Designing a minibinder against peptide deformylase

The target is peptide deformylase from a Solirubrobacterales bacterium.

Target sequence: MLKSRSSEVTDFDEALALEIERMFELMKDGLGVGLAAPQAGKLRRLLVFQTNADAIPQELVNPEIEWLSDETEVAAEGCLSIPRVIVDVDRPLYARVRGRDRSGAEVLIEASGHEARVLQHEIDHLDGVLILDRTEKKQRKGAMKALRRGESYSPHEED

Starting binder sequence: MNYPLDPEAEGYRLAMRYRAAMKRATTREERIRELRRFIRIAKRKGNDFAYKRLKAQLAEVSQ

All structures and binding outcomes here are computed predictions, not measurements.

The first variant carries the binder mutation p.Tyr3Phe: a neutral change, by prediction. Binder Tyr3 sits in the N-terminal loop and only grazes target Gly32, Val33 and His114. Phenylalanine, the same ring without the hydroxyl, makes no lasting contact, so there seems little to lose. The starting design remains the reference, meaning the best design so far, on which each variant is built and against which it is compared.

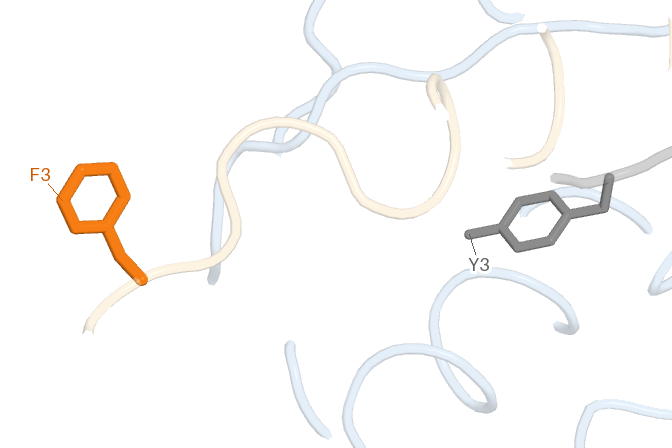
The p.Tyr3Phe site, with the old binder overlaid on the new pose, the old side chain gray and the new one orange; target residues, elsewhere blue, are too distant to be drawn. In every panel, a dashed line is a polar contact in that particular model; the description keeps to bonds found in a majority of the models.

The binder is altered by p.Leu5Val, p.Arg13Tyr and p.Tyr18Asn. Its predicted grip is greatly loosened. In the reference, binder Leu5 in the loop has no steady partner, while in helix 1 Arg13 brushes target Ile86 and Ser154 and Tyr18 rests against target Leu31. The variant cannot be placed reliably on the target. A small polar asparagine would cover a leucine poorly, but the three effects cannot be separated here.

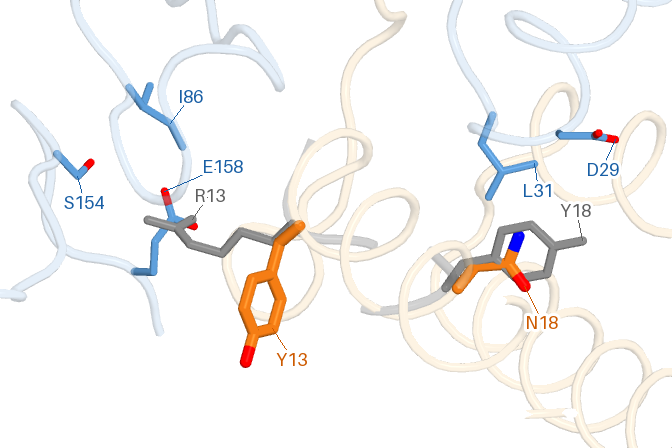
The p.Arg13Tyr and p.Tyr18Asn sites, overlaid on the earlier pose, with target Leu31, Ile86 and Ser154.

Predicted affinity following p.Phe49Asn turns out lower. Binder Phe49, in helix 3, lies against target Val33, Thr51, Asn52 and Ala53, and with asparagine there is no dependable binding arrangement. This patch probably needs a broad nonpolar surface that a short amide cannot supply. Phe49 stays.

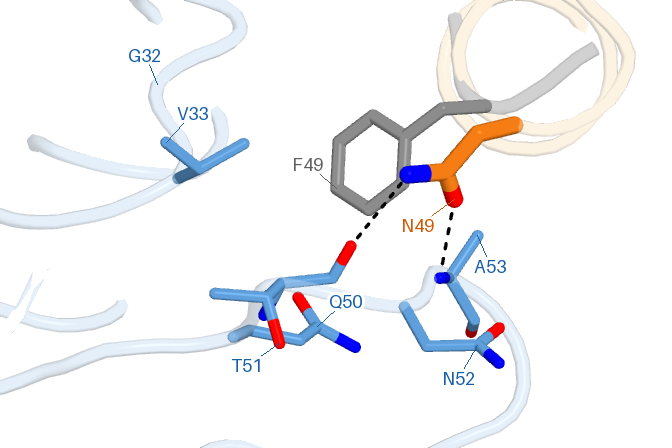
The p.Phe49Asn site with target Val33, Thr51, Asn52 and Ala53.

With p.Tyr3Arg and p.Arg19Lys in place, predicted binding stays about level. Binder Arg3 finds no stable partner. In helix 1, binder Arg19 lies against target Gly30 and Leu80, whereas lysine keeps the positive charge but only skims Leu80. The binder shifts on the target without a clear benefit, and neither mutation is kept.

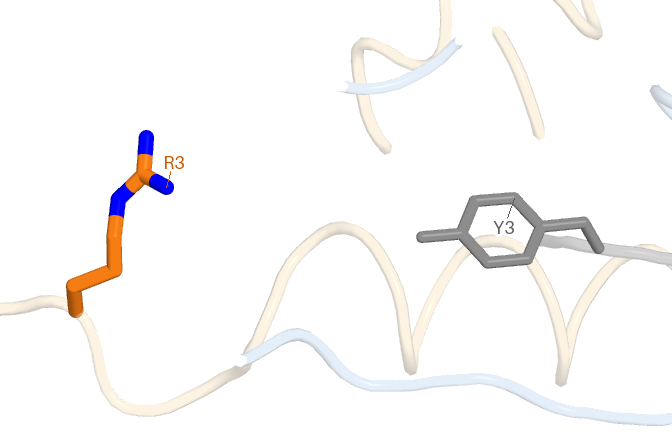
The p.Tyr3Arg site, with the old binder overlaid on the new pose and no target residue near enough to draw.

The affinity of the variant with p.Asn2Met and p.Pro4Lys is predicted to rise above the reference. Binder Asn2 makes only glancing contacts, but Met2 nestles against target Val33, Glu77, Arg117, Val118 and His121. Its backbone hydrogen-bonds to the backbone of target Val33 and Gly34, and also to Glu122. Binder Lys4, like the proline before it, just brushes target Val33 and His114.

The neighbours gain too: binder Met1 adds packing against target Met27 and a backbone hydrogen bond with Leu80, and binder Tyr3 meets target Cys79. A flexible, nonpolar methionine may help seat the N-terminus, while removing proline may free the backbone to follow. Neither effect is isolated, and both mutations enter the reference.

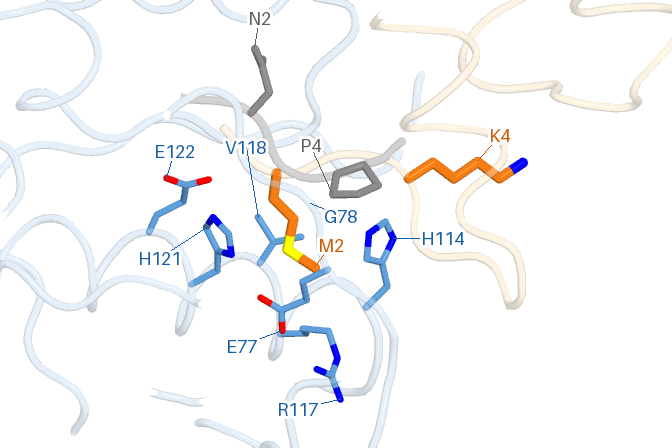
The p.Asn2Met and p.Pro4Lys sites with target Glu77, His114, Arg117, Val118, His121 and Glu122.

The short version for p.Met2Arg with p.Tyr12Val: no real change in expected binding. Binder Arg2 gives up the methionine's contacts and only grazes target Val74. In helix 1, Tyr12 contacts target Gly78, Arg84 and Ile86 and hydrogen-bonds to the Arg84 backbone, whereas Val12 lies against Glu77 and Ile86. The pose shifts, and binder Met1 loses some packing, but binder Tyr3 gains target His156 and binder Met16 gains target Arg84 and Ile86. These gains may offset the losses. The reference is unchanged.

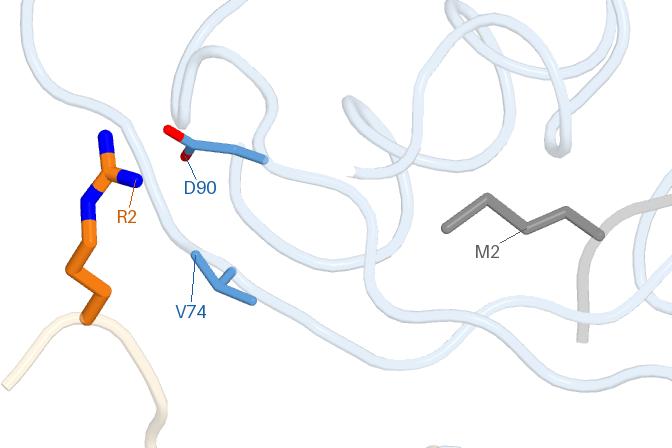
The p.Met2Arg site, with the old binder overlaid on the new pose, beside target Val74 and Asp90.

Next come p.Leu5Ile, p.Arg19Lys and p.Lys52Leu: a much worse binder, by prediction. In the reference, binder Leu5 now contacts target Ala75, His114 and Arg117, and binder Arg19 contacts target Gly30. Lys52, in helix 3, lies against target Ala53 and forms a salt bridge with Asp54. The variant has no trustworthy pose. Leucine cannot make that salt bridge, which is one possible cause, though the other mutations may contribute.

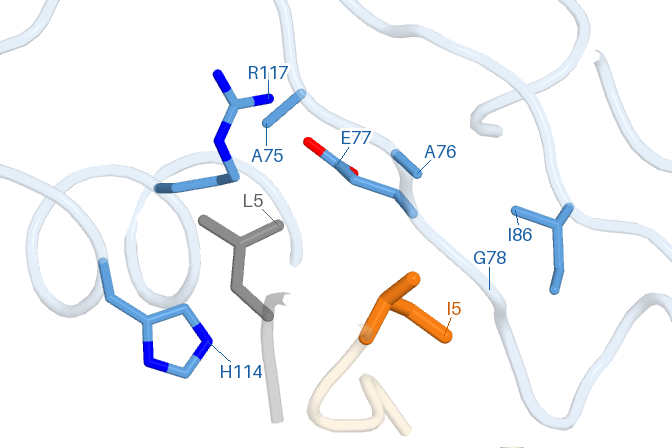
The p.Leu5Ile site with target Ala75, His114 and Arg117.

The binder is altered in helix 3 by p.Arg53Glu and p.Leu54Phe. Its modelled grip is severely weakened. Binder Arg53 hydrogen-bonds to target Gln50 and to the backbone of Met27 and Gly32, and lies along Lys28 and Leu31. Binder Leu54 also touches target Leu31. No reliable complex emerges for the variant. Glutamate cannot donate hydrogen bonds to backbone carbonyls as arginine does, and phenylalanine may crowd the site, so either could be responsible.

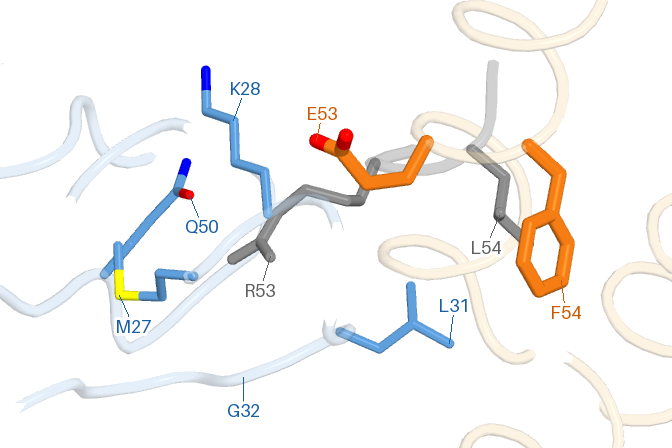
The p.Arg53Glu and p.Leu54Phe sites with target Met27, Lys28, Leu31, Gly32 and Gln50.

Computed affinity following p.Tyr3Phe, p.Glu10Asp and p.Tyr12Ile turns out higher. The ring at binder position 3 keeps target Gly78 and Cys79 and exchanges Leu31 and Gly32 for Leu80. Binder Ile12 gives up the tyrosine's contacts with target Arg84, keeps Gly78 and Ile86, and adds Ala76 and Glu77. Binder Met16 picks up target Arg84, while position 10 in helix 1 has no steady partner before or after.

A compact nonpolar residue at position 12 may fit this surface more closely. The p.Tyr3Phe mutation is neutral alone in the starting design, but its surroundings differ now, so it may also contribute. All three mutations are carried forward.

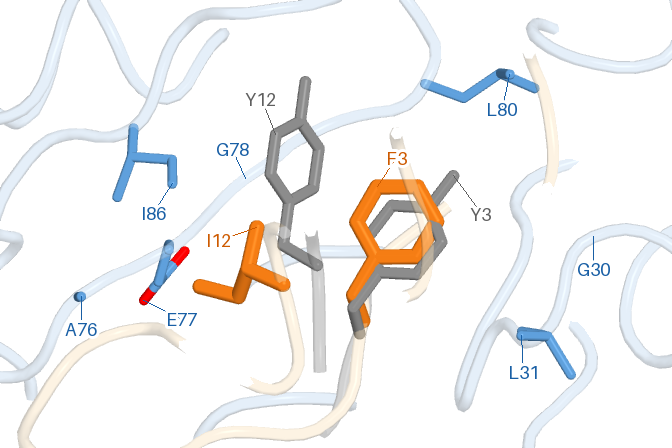
The p.Tyr3Phe and p.Tyr12Ile sites with target Ala76, Glu77, Gly78, Leu80 and Ile86.

With p.Met1Phe and p.Arg13Trp in place, predicted binding falls. Binder Met1 fits among target Gly30, Gly32, Gly34, Leu35 and Leu80, and its backbone hydrogen-bonds to Gln39 and Leu80. Phe1 loses that packing, and its backbone bonds instead to target Gly34, His121 and Glu122. Binder Trp13 trades the arginine's hydrogen bond to target Ser154 and salt bridge with Asp159 for packing against Ile86, Ser152 and Ser154. The rigid phenyl ring may suit the methionine's site poorly, and the lost charge pair may add to the cost.

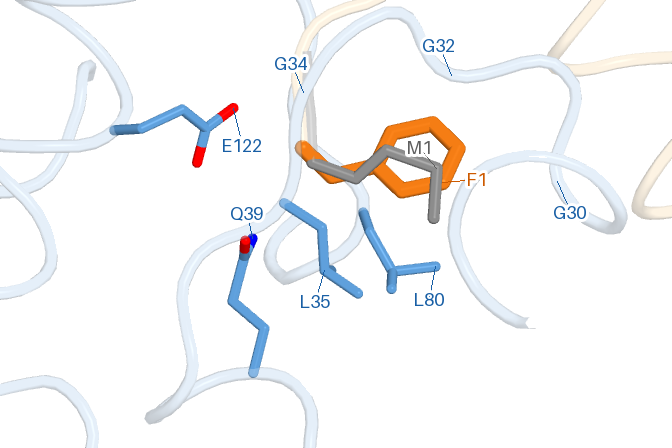
The p.Met1Phe site with target Gly34, Leu35, Gln39, Leu80 and Glu122.

The variant with p.Leu54Ile and p.Gln57Leu has an expected affinity above that of the reference. Binder Ile54 lies against target Leu31, as leucine does. Further along helix 3, Leu57 loses the glutamine's hydrogen bond to the backbone of target Lys28 and only brushes Lys28 and Asp29. These contacts do not explain the gain. Both mutations join the reference.

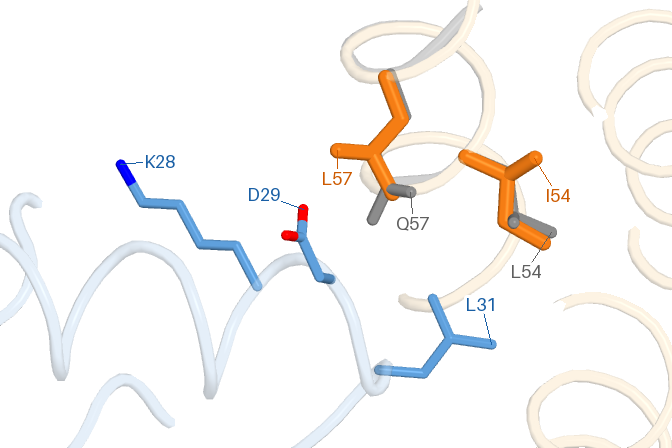
The p.Gln57Leu and p.Leu54Ile sites with target Lys28, Asp29 and Leu31.

The short version for p.Met1Tyr, p.Ala15Ile and p.Tyr18Met: far worse predicted binding. In the reference, binder Met1 is tucked against target Leu35, Leu80 and nearby glycines, while in helix 1 Ala15 grazes target Leu31 and Tyr18 rests on it. The variant finds no convincing placement. Added bulk at positions 1 and 15 could obstruct a close approach, and losing the ring at 18 could matter too.

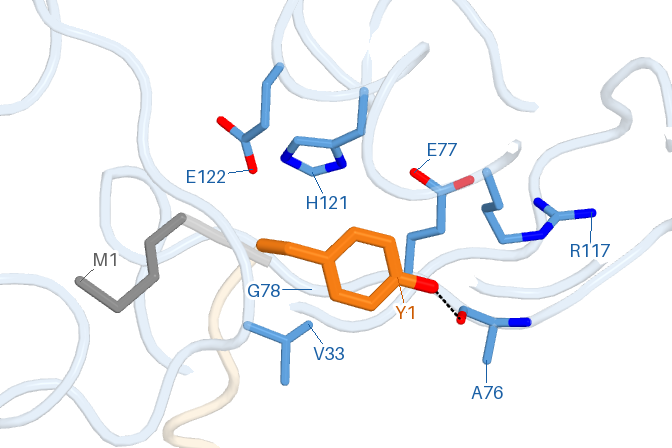
The p.Met1Tyr site with target Val33, Glu77, Arg117, His121 and Glu122.

Now p.Glu8Gln, p.Arg13Phe and p.Tyr18Leu: computed to be a much worse binder. Binder Glu8, in the loop, has no lasting target contact. Binder Arg13 lies against target Ile86 and hydrogen-bonds to Ser154, and binder Tyr18 covers target Leu31. The variant's pose is too uncertain to yield new contacts. Suspicion falls on positions 13 and 18, since they touch the target.

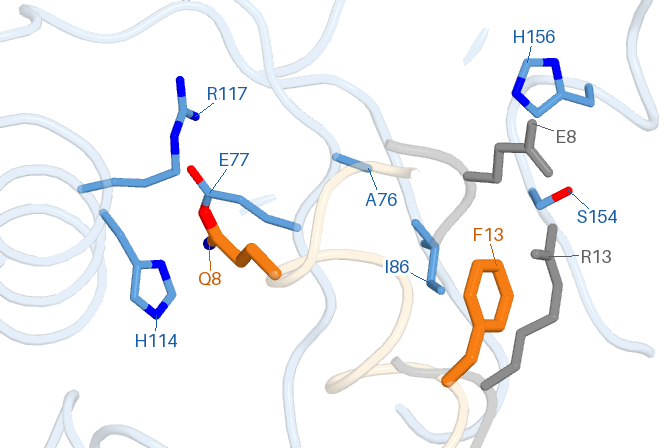
The p.Arg13Phe and p.Glu8Gln sites with target Ile86, His114, Arg117, Ser154 and His156.

The binder is altered by p.Tyr18Leu alone. Its predicted hold is greatly loosened, and no reliable pose remains. Although the partner of binder Tyr18 is the nonpolar target Leu31, being nonpolar is apparently not enough: the reach, flat face or hydroxyl of tyrosine seems to matter. This mutation could account for the preceding result by itself, and it fits the losses in the variants carrying Asn18 or Met18.

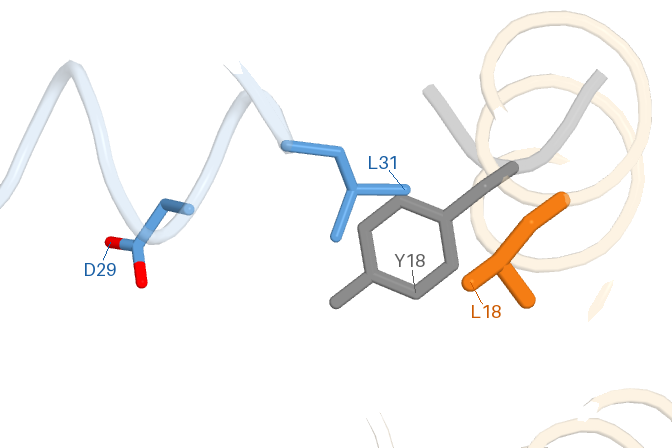
The p.Tyr18Leu site with target Asp29 and Leu31.

Modelled affinity following p.Glu8Val and p.Arg19His turns out far lower. Binder position 8 has no steady partner with either residue. Binder His19 keeps the arginine's contact with target Leu80 but loses Gly30, perhaps because histidine is shorter. So small a contact change does not explain so large a loss, and neither mutation can be singled out.

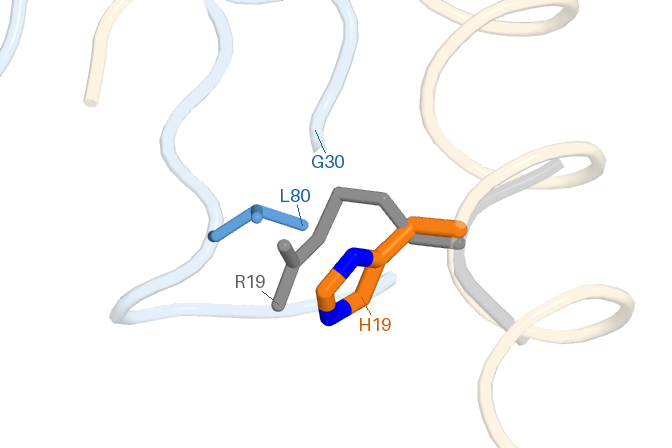
The p.Arg19His site with target Gly30 and Leu80.

With p.Leu5Gly in place, predicted binding rises. Binder Leu5 lies against target Ala75, His114 and Arg117, whereas glycine only skims His114. Binder Lys4 now settles against target His114, and binder Arg13 moves from target Ile86 to Glu158. Binder Asp10 also comes near target Asp159, a presumably unfavorable pairing of like charges. Glycine permits backbone angles that other residues resist, so it may let the loop seat its neighbours better. The mutation becomes part of the reference.

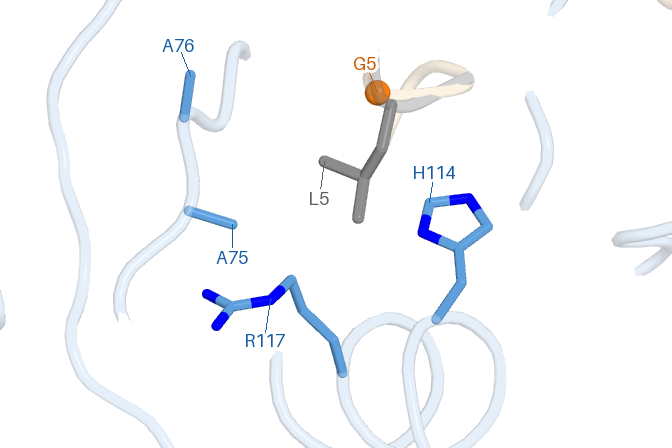
The p.Leu5Gly site with target Ala75, Ala76, His114 and Arg117.

The affinity of the variant with p.Met2Tyr, p.Phe3Tyr and p.Leu57Gln is predicted to sink below the reference. Binder Tyr2 leaves the methionine's site for target Gly78, Cys79 and Leu80, while the ring at binder position 3 moves from target Gly78 and Cys79 to Val33. Binder Met1 takes over the backbone bonds to target Val33 and Gly34 but loses Met27, Gly30 and Gly32. Binder Gln57 touches target Asp29 more lightly than leucine does. The N-terminus seems to slip out of register, a plausible but unproven cause.

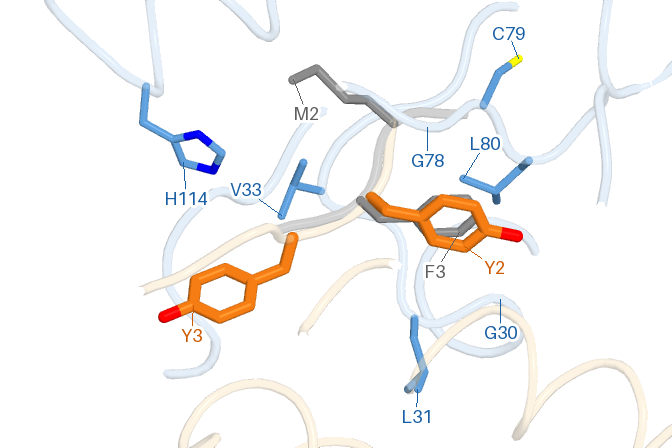
The p.Met2Tyr and p.Phe3Tyr sites with target Val33, Gly78, Cys79 and Leu80.

The short version for p.Ala9Glu, p.Arg13Asn and p.Arg19Gly: worse expected binding. In the binder's loop, Glu9 keeps the alanine's contact with target Ile86 and adds Pro155, His156 and a hydrogen bond to Ser154. However, binder Asn13 loses the arginine's links to target Ser154, His156 and Glu158, and binder Gly19 loses target Gly30 and Leu80. The salt bridge from binder Arg17 to target Glu158 also disappears. Losing the reach and charge of the arginines probably outweighs the new contacts.

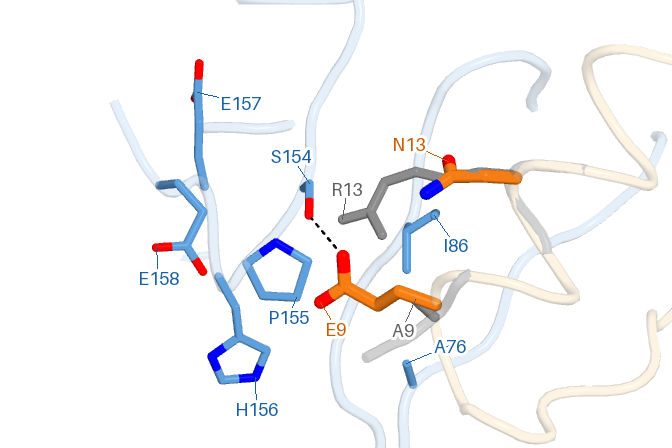
The p.Ala9Glu and p.Arg13Asn sites with target Ile86, Ser154, Pro155, His156 and Glu158.

Consider p.Arg53His: by prediction, a far worse binder. Binder Arg53 hydrogen-bonds to target Gln50 and to the backbone of Met27, Lys28 and Gly32. Histidine rests against target Leu31 and Ala53 but makes none of those bonds. It probably lacks the length and the spread of hydrogen-bond donors that this site needs, which also fits the earlier variant carrying Glu53.

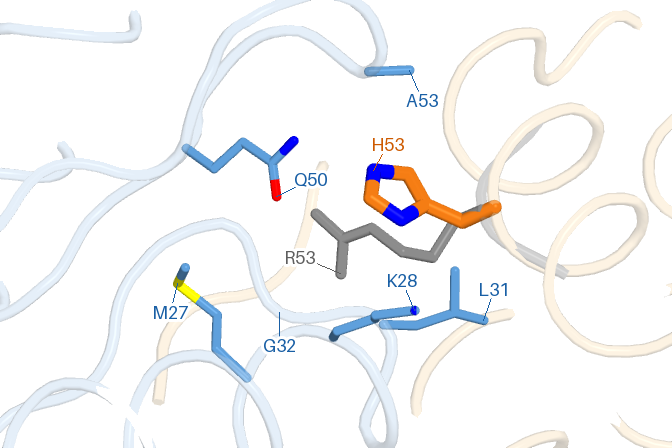
The p.Arg53His site with target Met27, Lys28, Leu31, Gly32, Gln50 and Ala53.

The best design overall is the reference established by p.Leu5Gly, which also carries p.Asn2Met, p.Tyr3Phe, p.Pro4Lys, p.Glu10Asp, p.Tyr12Ile, p.Leu54Ile and p.Gln57Leu. It is predicted to bind far better than the starting design, and its interface is modelled with confidence.

Final binder sequence: MMFKGDPEADGIRLAMRYRAAMKRATTREERIRELRRFIRIAKRKGNDFAYKRIKALLAEVSQ

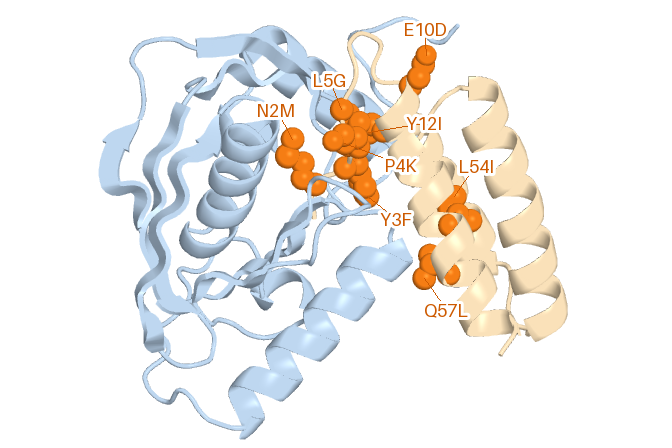
The whole final complex, with the target pale blue, the binder pale orange and the side chains that differ from the start as orange spheres.

Against this target, the predictions favor an N-terminal loop that combines flexible nonpolar side chains with backbone hydrogen bonds. Binder Met1 fits beside target Leu35 and Leu80, and binder Met2 beside target Val33, Val118 and His121. They are followed by Phe3 against target Gly78 and Cys79, then lysine and a pliable glycine. Variants with aromatic residues at position 1 or 2 all fare worse, although each carries other mutations. Methionine at 2 is not indispensable, since a shifted variant with Arg2 holds level.

In helix 1, the predictions favor tyrosine at 18 against target Leu31 and, less certainly, a compact nonpolar residue at 12 near target Ile86. Arginines at 13 and 17 suit the target's acidic tail, and one at 19 reaches target Gly30 and Leu80. In helix 3, they favor Phe49 against target Val33 and Ala53, Lys52 beside target Asp54, and Arg53 bonded to the target backbone, with Ile54 and Leu57 supported as a pair. The clearest changes to avoid, each predicted to weaken binding on its own, are leucine for binder Tyr18, asparagine for Phe49 and histidine for Arg53.